Interviewer: The target is endoribonuclease L-PSP: MRPINTKLAPEAIGTYSQAIQCGDTVYLSGQIPLDPVTMQLCSEDIKLQITQVLENLSAVCEAAGGSLAHIAKLNVYLTDLQHFPLINEAMSRYFAAPYPARAAIGVSALPRGAQVEMDGIMVLPSK

The starting minibinder is: DYRITLVKGNVFVTLVVDDDGNILKARIVPLDFSPEAEELEAELEELLKDVTHINEAIRRVRSL

Co-folded model of the target and the binder:
Amino acid sequence: MRPINTKLAPEAIGTYSQAIQCGDTVYLSGQIPLDPVTMQLCSEDIKLQITQVLENLSAVCEAAGGSLAHIAKLNVYLTDLQHFPLINEAMSRYFAAPYPARAAIGVSALPRGAQVEMDGIMVLPSK
Amino acid sequence: DYRITLVKGNVFVTLVVDDDGNILKARIVPLDFSPEAEELEAELEELLKDVTHINEAIRRVRSL
Repeated sequence: MRPINTKLAPEAIGTYSQAIQCGDTVYLSGQIPLDPVTMQLCSEDIKLQITQVLENLSAVCEAAGGSLAHIAKLNVYLTDLQHFPLINEAMSRYFAAPYPARAAIGVSALPRGAQVEMDGIMVLPSK
Repeated sequence: DYRITLVKGNVFVTLVVDDDGNILKARIVPLDFSPEAEELEAELEELLKDVTHINEAIRRVRSL
């Protein structure tokens, strides 16, 4: 298996990789809305947080040789499920049909006080 | 390369820059579908279309 690493997404500062590729399948670590330069939450605003998470995931997907369009399953974690409509709105801007498989669940807390986290699995075309 | 984010109103600007500050890629992302976000997105696209360096991009976005 091959670790994926890019400076265009928040640095992995622990016992994990930004993503791991096994054959054509890429397992994406959860992204919270950290700015990859400052390593701080980008904002307290949920719309900015959702956007930052999707930009971070996009950077990792590109480092793996694909894009967000190659995500087969997206998991969404929210500290407040009332924000779920904002997830749909943001995803309509970042994805086109066919959309990824998805789960969205409420959690009691996320790291660093984040309001949103996303992870996923991408599948790259065979060569 | 580095990815730098600027926020202006309800629009998110993402810039990929090299070590010398040259802009390699720019994305302007509205945070919602409001007419205000669409108008600001268009203004920022025009404002930044000929900018080649991060320092000028920052100055222009902040002065808008």

All structures and all effects on binding here are computed rather than measured.

How does R3Q affect this binder compared with the starting design?

Designer: The binder's Arg3, on its first strand, hydrogen-bonds to the target's Asn56 and Leu8 backbone, and rests against Leu8, Pro36 and Glu55. The mutant is predicted to underperform badly, so Arg3 stays. It cannot be placed reliably on the target; perhaps shorter, neutral glutamine fails to span those partners.

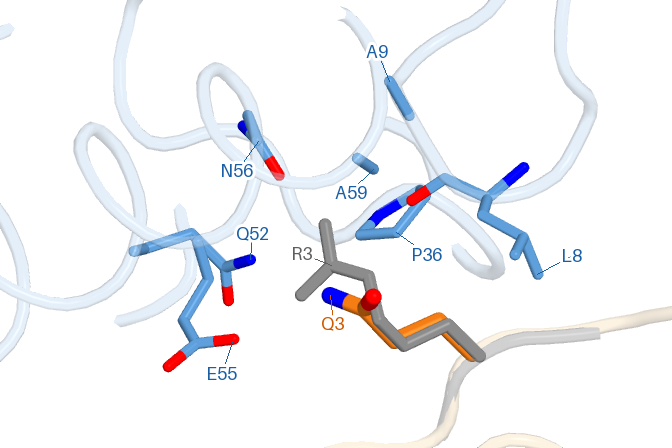
R3Q, with the old side chain gray, the new one orange, and target residues including Leu8, Pro36, Glu55 and Asn56 blue. Only one of the repeated predictions is pictured each time, with dashes for its possible hydrogen bonds; the text goes by what most predictions agree on, which may be fewer bonds.

Interviewer: What's the binding outcome of F12M?

Designer: Phe12, on the binder's second strand, lies against the target's helical residues Leu48, Thr51, Gln52 and Glu55. The prediction is a large improvement, making this the running best. Met12 touches only Thr51, but the binder's Tyr2 now meets target Val37, and its Thr14 meets Glu55. A flexible side chain in place of a rigid ring may let the sheet settle better.

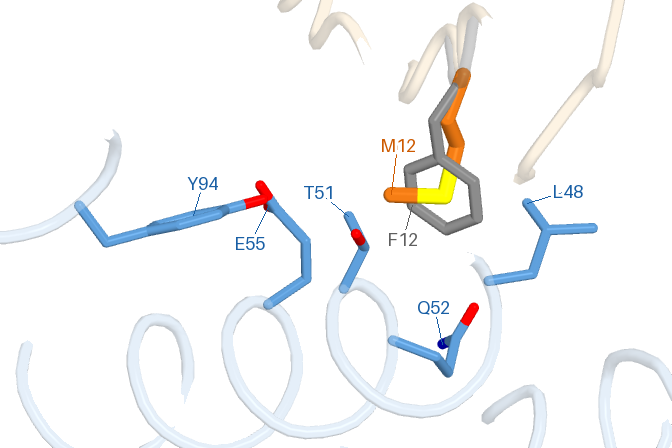
F12M beside target residues Leu48, Thr51, Gln52, Glu55 and Tyr94.

Interviewer: Would N10D make binding worse or better?

Designer: The binder's Asn10 sits in a loop with no lasting target contact. Neither better nor worse is the prediction, so the mutation is left behind. Aspartate finds no partner either, which probably explains why the added charge matters little.

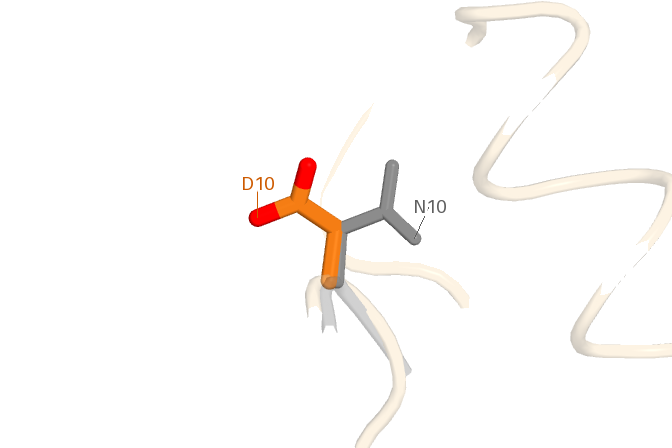
N10D, with no target residue near enough to draw.

Interviewer: How does K8Q+T14S compare with the running best?

Designer: The binder's Lys8, on the first strand, has no regular target partner, while its Thr14 leans on target Glu55. The pair probably underperforms and is dropped. Gln8 remains unengaged, Ser14 only grazes Glu55, and binder Tyr2 loses target Val37, although binder Asp32 gains packing against target Lys47. Threonine's methyl group may help support the sheet, but the two mutations' effects cannot be separated.

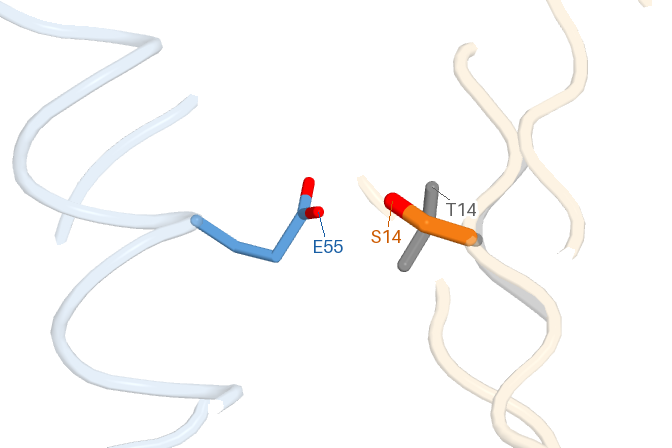
T14S beside target Glu55.

Interviewer: What does P30A do to binding?

Designer: Pro30, on the binder's third strand, makes a backbone hydrogen bond to target Arg93. No meaningful shift is predicted, and proline stays. Alanine keeps that bond, which presumably doesn't need the ring. Meanwhile, packing against target Glu55 passes from the binder's Thr14 to its Arg27.

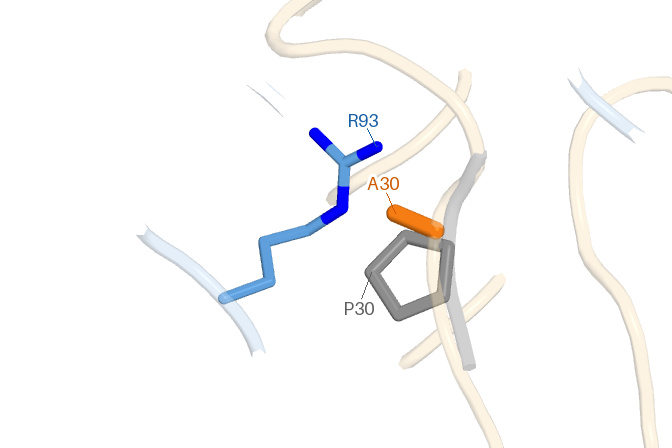
P30A beside target Arg93.

Interviewer: Would L31P help or hurt?

Designer: The binder's Leu31, in a loop, nestles against target Leu48 and Thr51, and its backbone hydrogen-bonds to Arg93. Predicted binding is far worse, so leucine stays. Proline keeps the bond and touches target Lys47 and Leu48, but not Thr51. The binder's Ile4 and Thr5 pick up target Val37 and Asp35, while its Val7, Thr14 and Lys25 lose target Leu48, Glu55 and Glu62, respectively. Proline's short, constrained ring may shift the whole binder into a poorer fit.

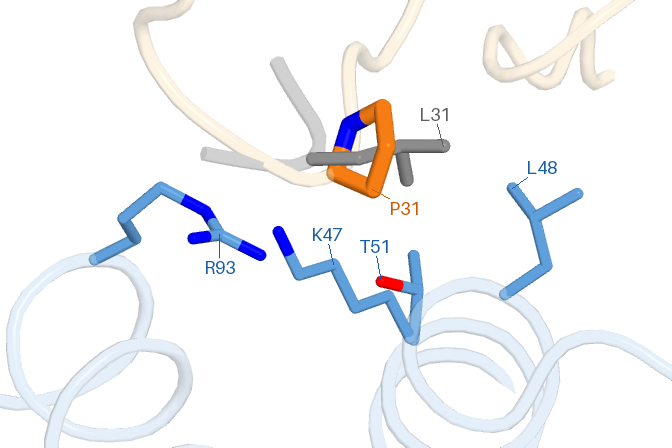
L31P beside target residues Lys47, Leu48, Thr51 and Arg93.

Interviewer: Evaluate V16A against the running best.

Designer: Val16, on the binder's second strand, touches Leu8 in a target loop. The mutant is predicted to fall far short and is discarded. Alanine has no lasting target contact, suggesting that valine's extra methyl groups are needed to reach this hydrophobic spot.

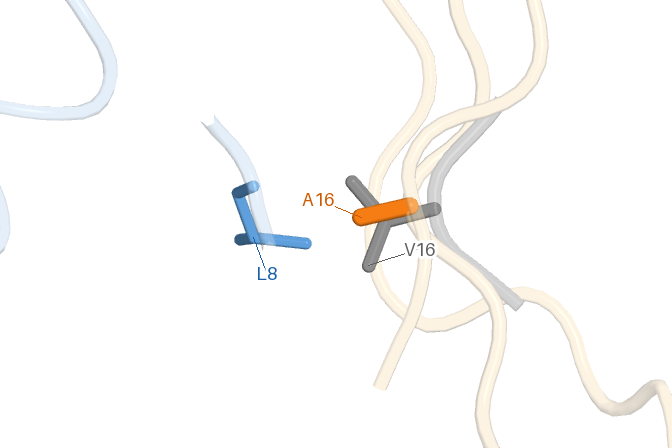
V16A beside target Leu8.

Interviewer: What's the outcome of R27V+D32K?

Designer: Both binder residues form salt bridges: Arg27, on the third strand, with target Glu55, and Asp32, in a loop, with target Lys47. A large reduction in binding is predicted, so neither mutation is kept. No dependable bound arrangement emerges. Valine removes one complementary charge and lysine reverses the other, so either or both could be responsible.

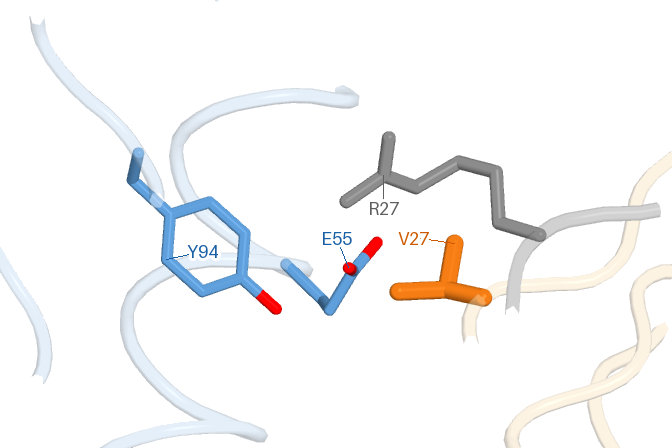
R27V beside target residues Glu55 and Tyr94.

Interviewer: Hypothetically, would M12F+F33L be worse or better?

Designer: The binder's Met12 touches target Thr51, and its loop residue Phe33 lies against target Glu89 and Arg93. Much worse, by prediction, so the running best stands. Phe12 recovers its earlier contacts, while binder Tyr2 loses target Val37. Leu33 keeps both partners and adds a backbone hydrogen bond to Glu89. Given the result for F12M alone, the returning ring at position 12 is the likelier cause.

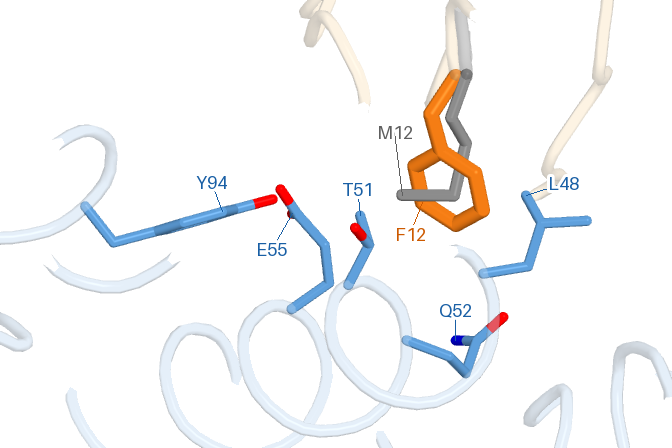
M12F beside target residues Leu48, Thr51, Gln52, Glu55 and Tyr94.

Interviewer: How does R3Y+F33E measure up to the running best?

Designer: The binder's Arg3 links the target's Leu8 loop to Asn56 on the helix, while its Phe33 covers target Glu89 and Arg93. The mutant probably underperforms by a wide margin and is set aside. Its placement is too uncertain to assign contacts. Tyrosine cannot copy arginine's hydrogen-bonding pattern, and glutamate might be repelled by Glu89, but their shares are unknown.

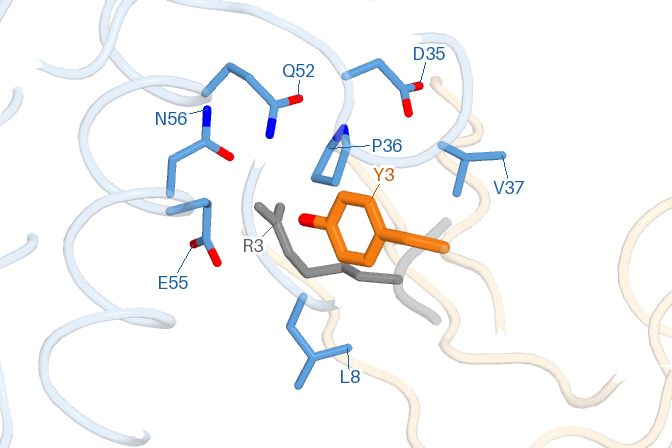
R3Y among target residues including Leu8, Pro36, Glu55 and Asn56.

Interviewer: What happens to binding with R3N+V7L?

Designer: Along with Arg3 and its bonds to target Leu8 and Asn56, this changes the binder's Val7, a first-strand residue touching target Leu48. A steep reduction is predicted, and both original residues stay. With no trustworthy model of the complex, I can only suspect that asparagine is too short. The pair says little about the new leucine itself.

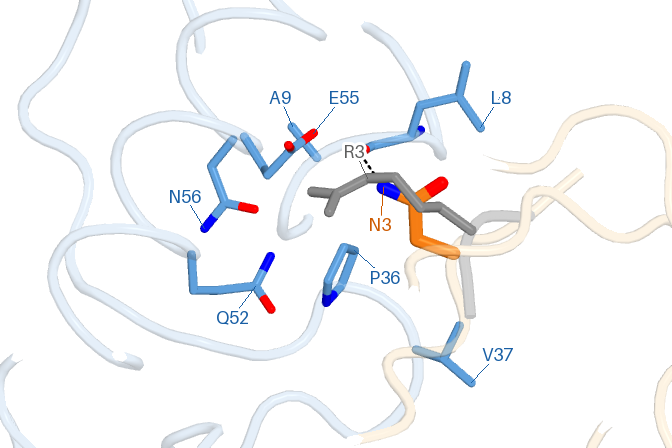
R3N among target residues including Leu8, Pro36, Val37 and Asn56.

Interviewer: Would R3E+K25H weaken or strengthen binding?

Designer: The binder's Arg3 lies against target Glu55 as well as making its hydrogen bonds, and its Lys25, on the third strand, forms a salt bridge with target Glu62. Binding is expected to weaken greatly, so the pair is dropped. No convincing docked position appears. Both mutations remove positive charge facing acidic residues, and glutamate may add repulsion, though neither is isolated here.

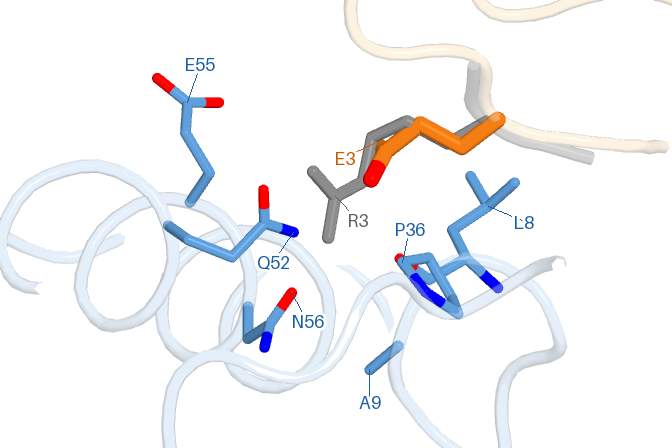
R3E laid onto the earlier design's pose, near target residues including Leu8, Glu55 and Asn56.

Interviewer: Evaluate how T5S affects the binder.

Designer: Thr5, on the binder's first strand, only brushes target Asp35 and Gln52. The mutant probably outperforms the running best and takes its place. Ser5 just skims Gln52, binder Asp32 gains packing against target Lys47, and binder Thr14 loses target Glu55. These small changes don't clearly explain the gain.

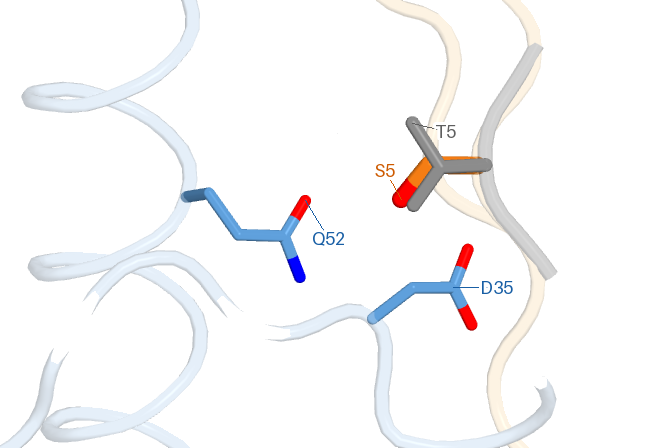
T5S beside target residues Asp35 and Gln52.

Interviewer: What's the binding outcome of D1Q+F33L?

Designer: Asp1, at the binder's amino terminus, makes glancing contact with target Lys7 and Leu8, and binder Phe33 rests on target Glu89 and Arg93. An improvement is predicted, and both mutations join the running best. Gln1 remains peripheral, Leu33 touches only Arg93, and binder Thr14 regains target Glu55. The contacts don't reveal which mutation helps, but Leu33 is evidently acceptable alongside Met12.

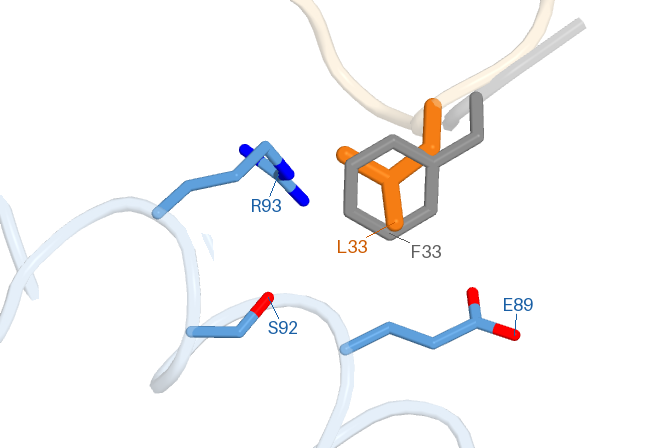
F33L beside target residues Glu89, Ser92 and Arg93.

Interviewer: Would R60T make this binder worse or better?

Designer: Arg60, on the binder's second helix, has no sustained contact with the target. Predicted binding is neither better nor worse, so arginine stays. Threonine is equally uninvolved, as seems natural for a position away from the interface.

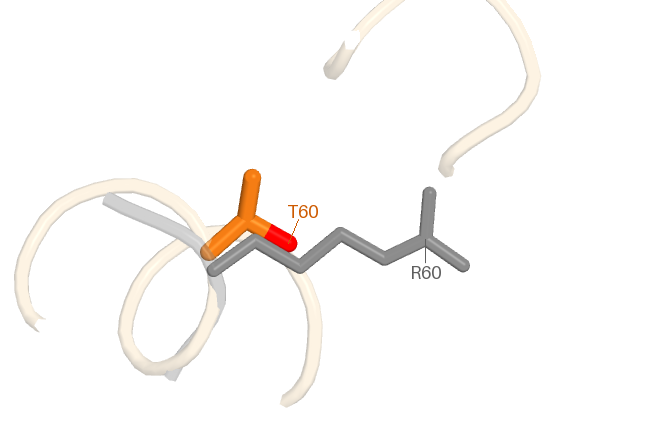
R60T, with no target residue near enough to draw.

Interviewer: How does R27F+L31Q compare with the running best?

Designer: The binder's Arg27 pairs with target Glu55, while its Leu31 contacts target Leu48 and Thr51 and bonds through its backbone to Arg93. The mutant probably underperforms severely and is not kept. Its position on the target is unresolved. Losing a salt bridge and putting a polar amide on a hydrophobic patch are both plausible costs.

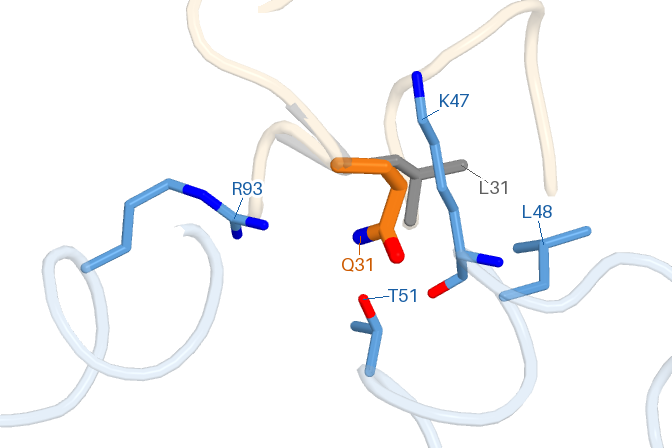
L31Q laid onto the earlier design's pose, near target residues Lys47, Leu48, Thr51 and Arg93.

Interviewer: What's the outcome of R3N by itself?

Designer: The binder's Arg3 still bonds to target Leu8 and Asn56 and lies along Pro36 and Glu55. A large reduction in binding is predicted, so arginine remains. Asn3 keeps the packing and hydrogen bond with Leu8 but loses the other partners, and packing against Glu55 moves from the binder's Thr14 to its Met12. This suggests that holding the target's loop alone is insufficient, and that arginine's reach and charge let it engage the helix too.

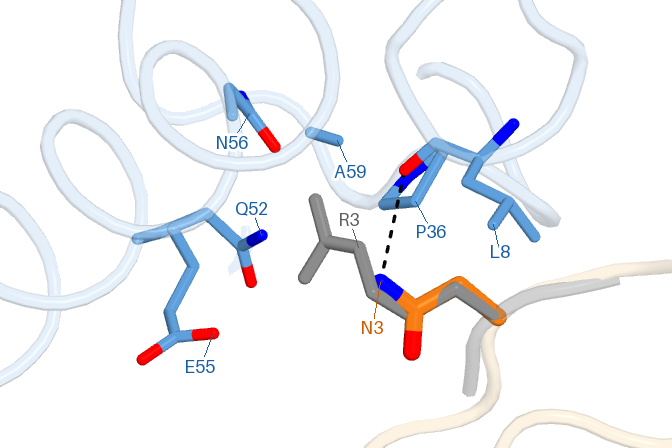
R3N among target residues including Leu8, Pro36, Glu55 and Asn56.

Interviewer: Which design comes out best overall?

Designer: The one carrying D1Q+T5S+F12M+F33L, which has a confidently modelled interface and is predicted to bind far better than the start: QYRISLVKGNVMVTLVVDDDGNILKARIVPLDLSPEAEELEAELEELLKDVTHINEAIRRVRSL

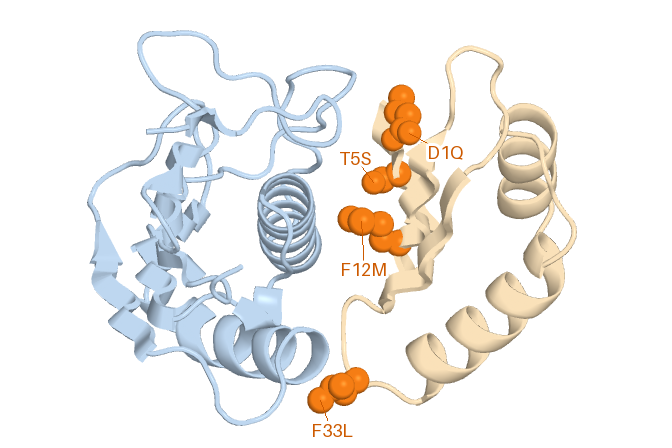
The final complex, with the target pale blue, the binder pale orange, and side chains that differ from the start as orange spheres.

Interviewer: What does this target want from a binder?

Designer: The predictions favor arginine at binder position 3, bridging the target's Leu8 backbone and Asn56. They also favor nonaromatic hydrophobic side chains: methionine at 12 against target Thr51, valine at 16 against Leu8, and leucine at 31 against Leu48 and Thr51. Serine is preferred to threonine at 5, while glutamine at 1 and leucine at 33 are supported only as a pair.

The favored design also matches charges, with its Lys25, Arg27 and Asp32 facing the target's Glu62, Glu55 and Lys47, although those positions change only in double mutants. Its backbone at 30 and 31 holds target Arg93. Binder positions 10, 30 and 60 tolerate the substitutions tried.

The predictions argue against replacing the binder's Arg3, shrinking its Val16, or putting proline at 31 or phenylalanine at 12. That phenylalanine touches more of the target than methionine does yet fares worse, so a side chain is best judged by how the whole interface fits around it.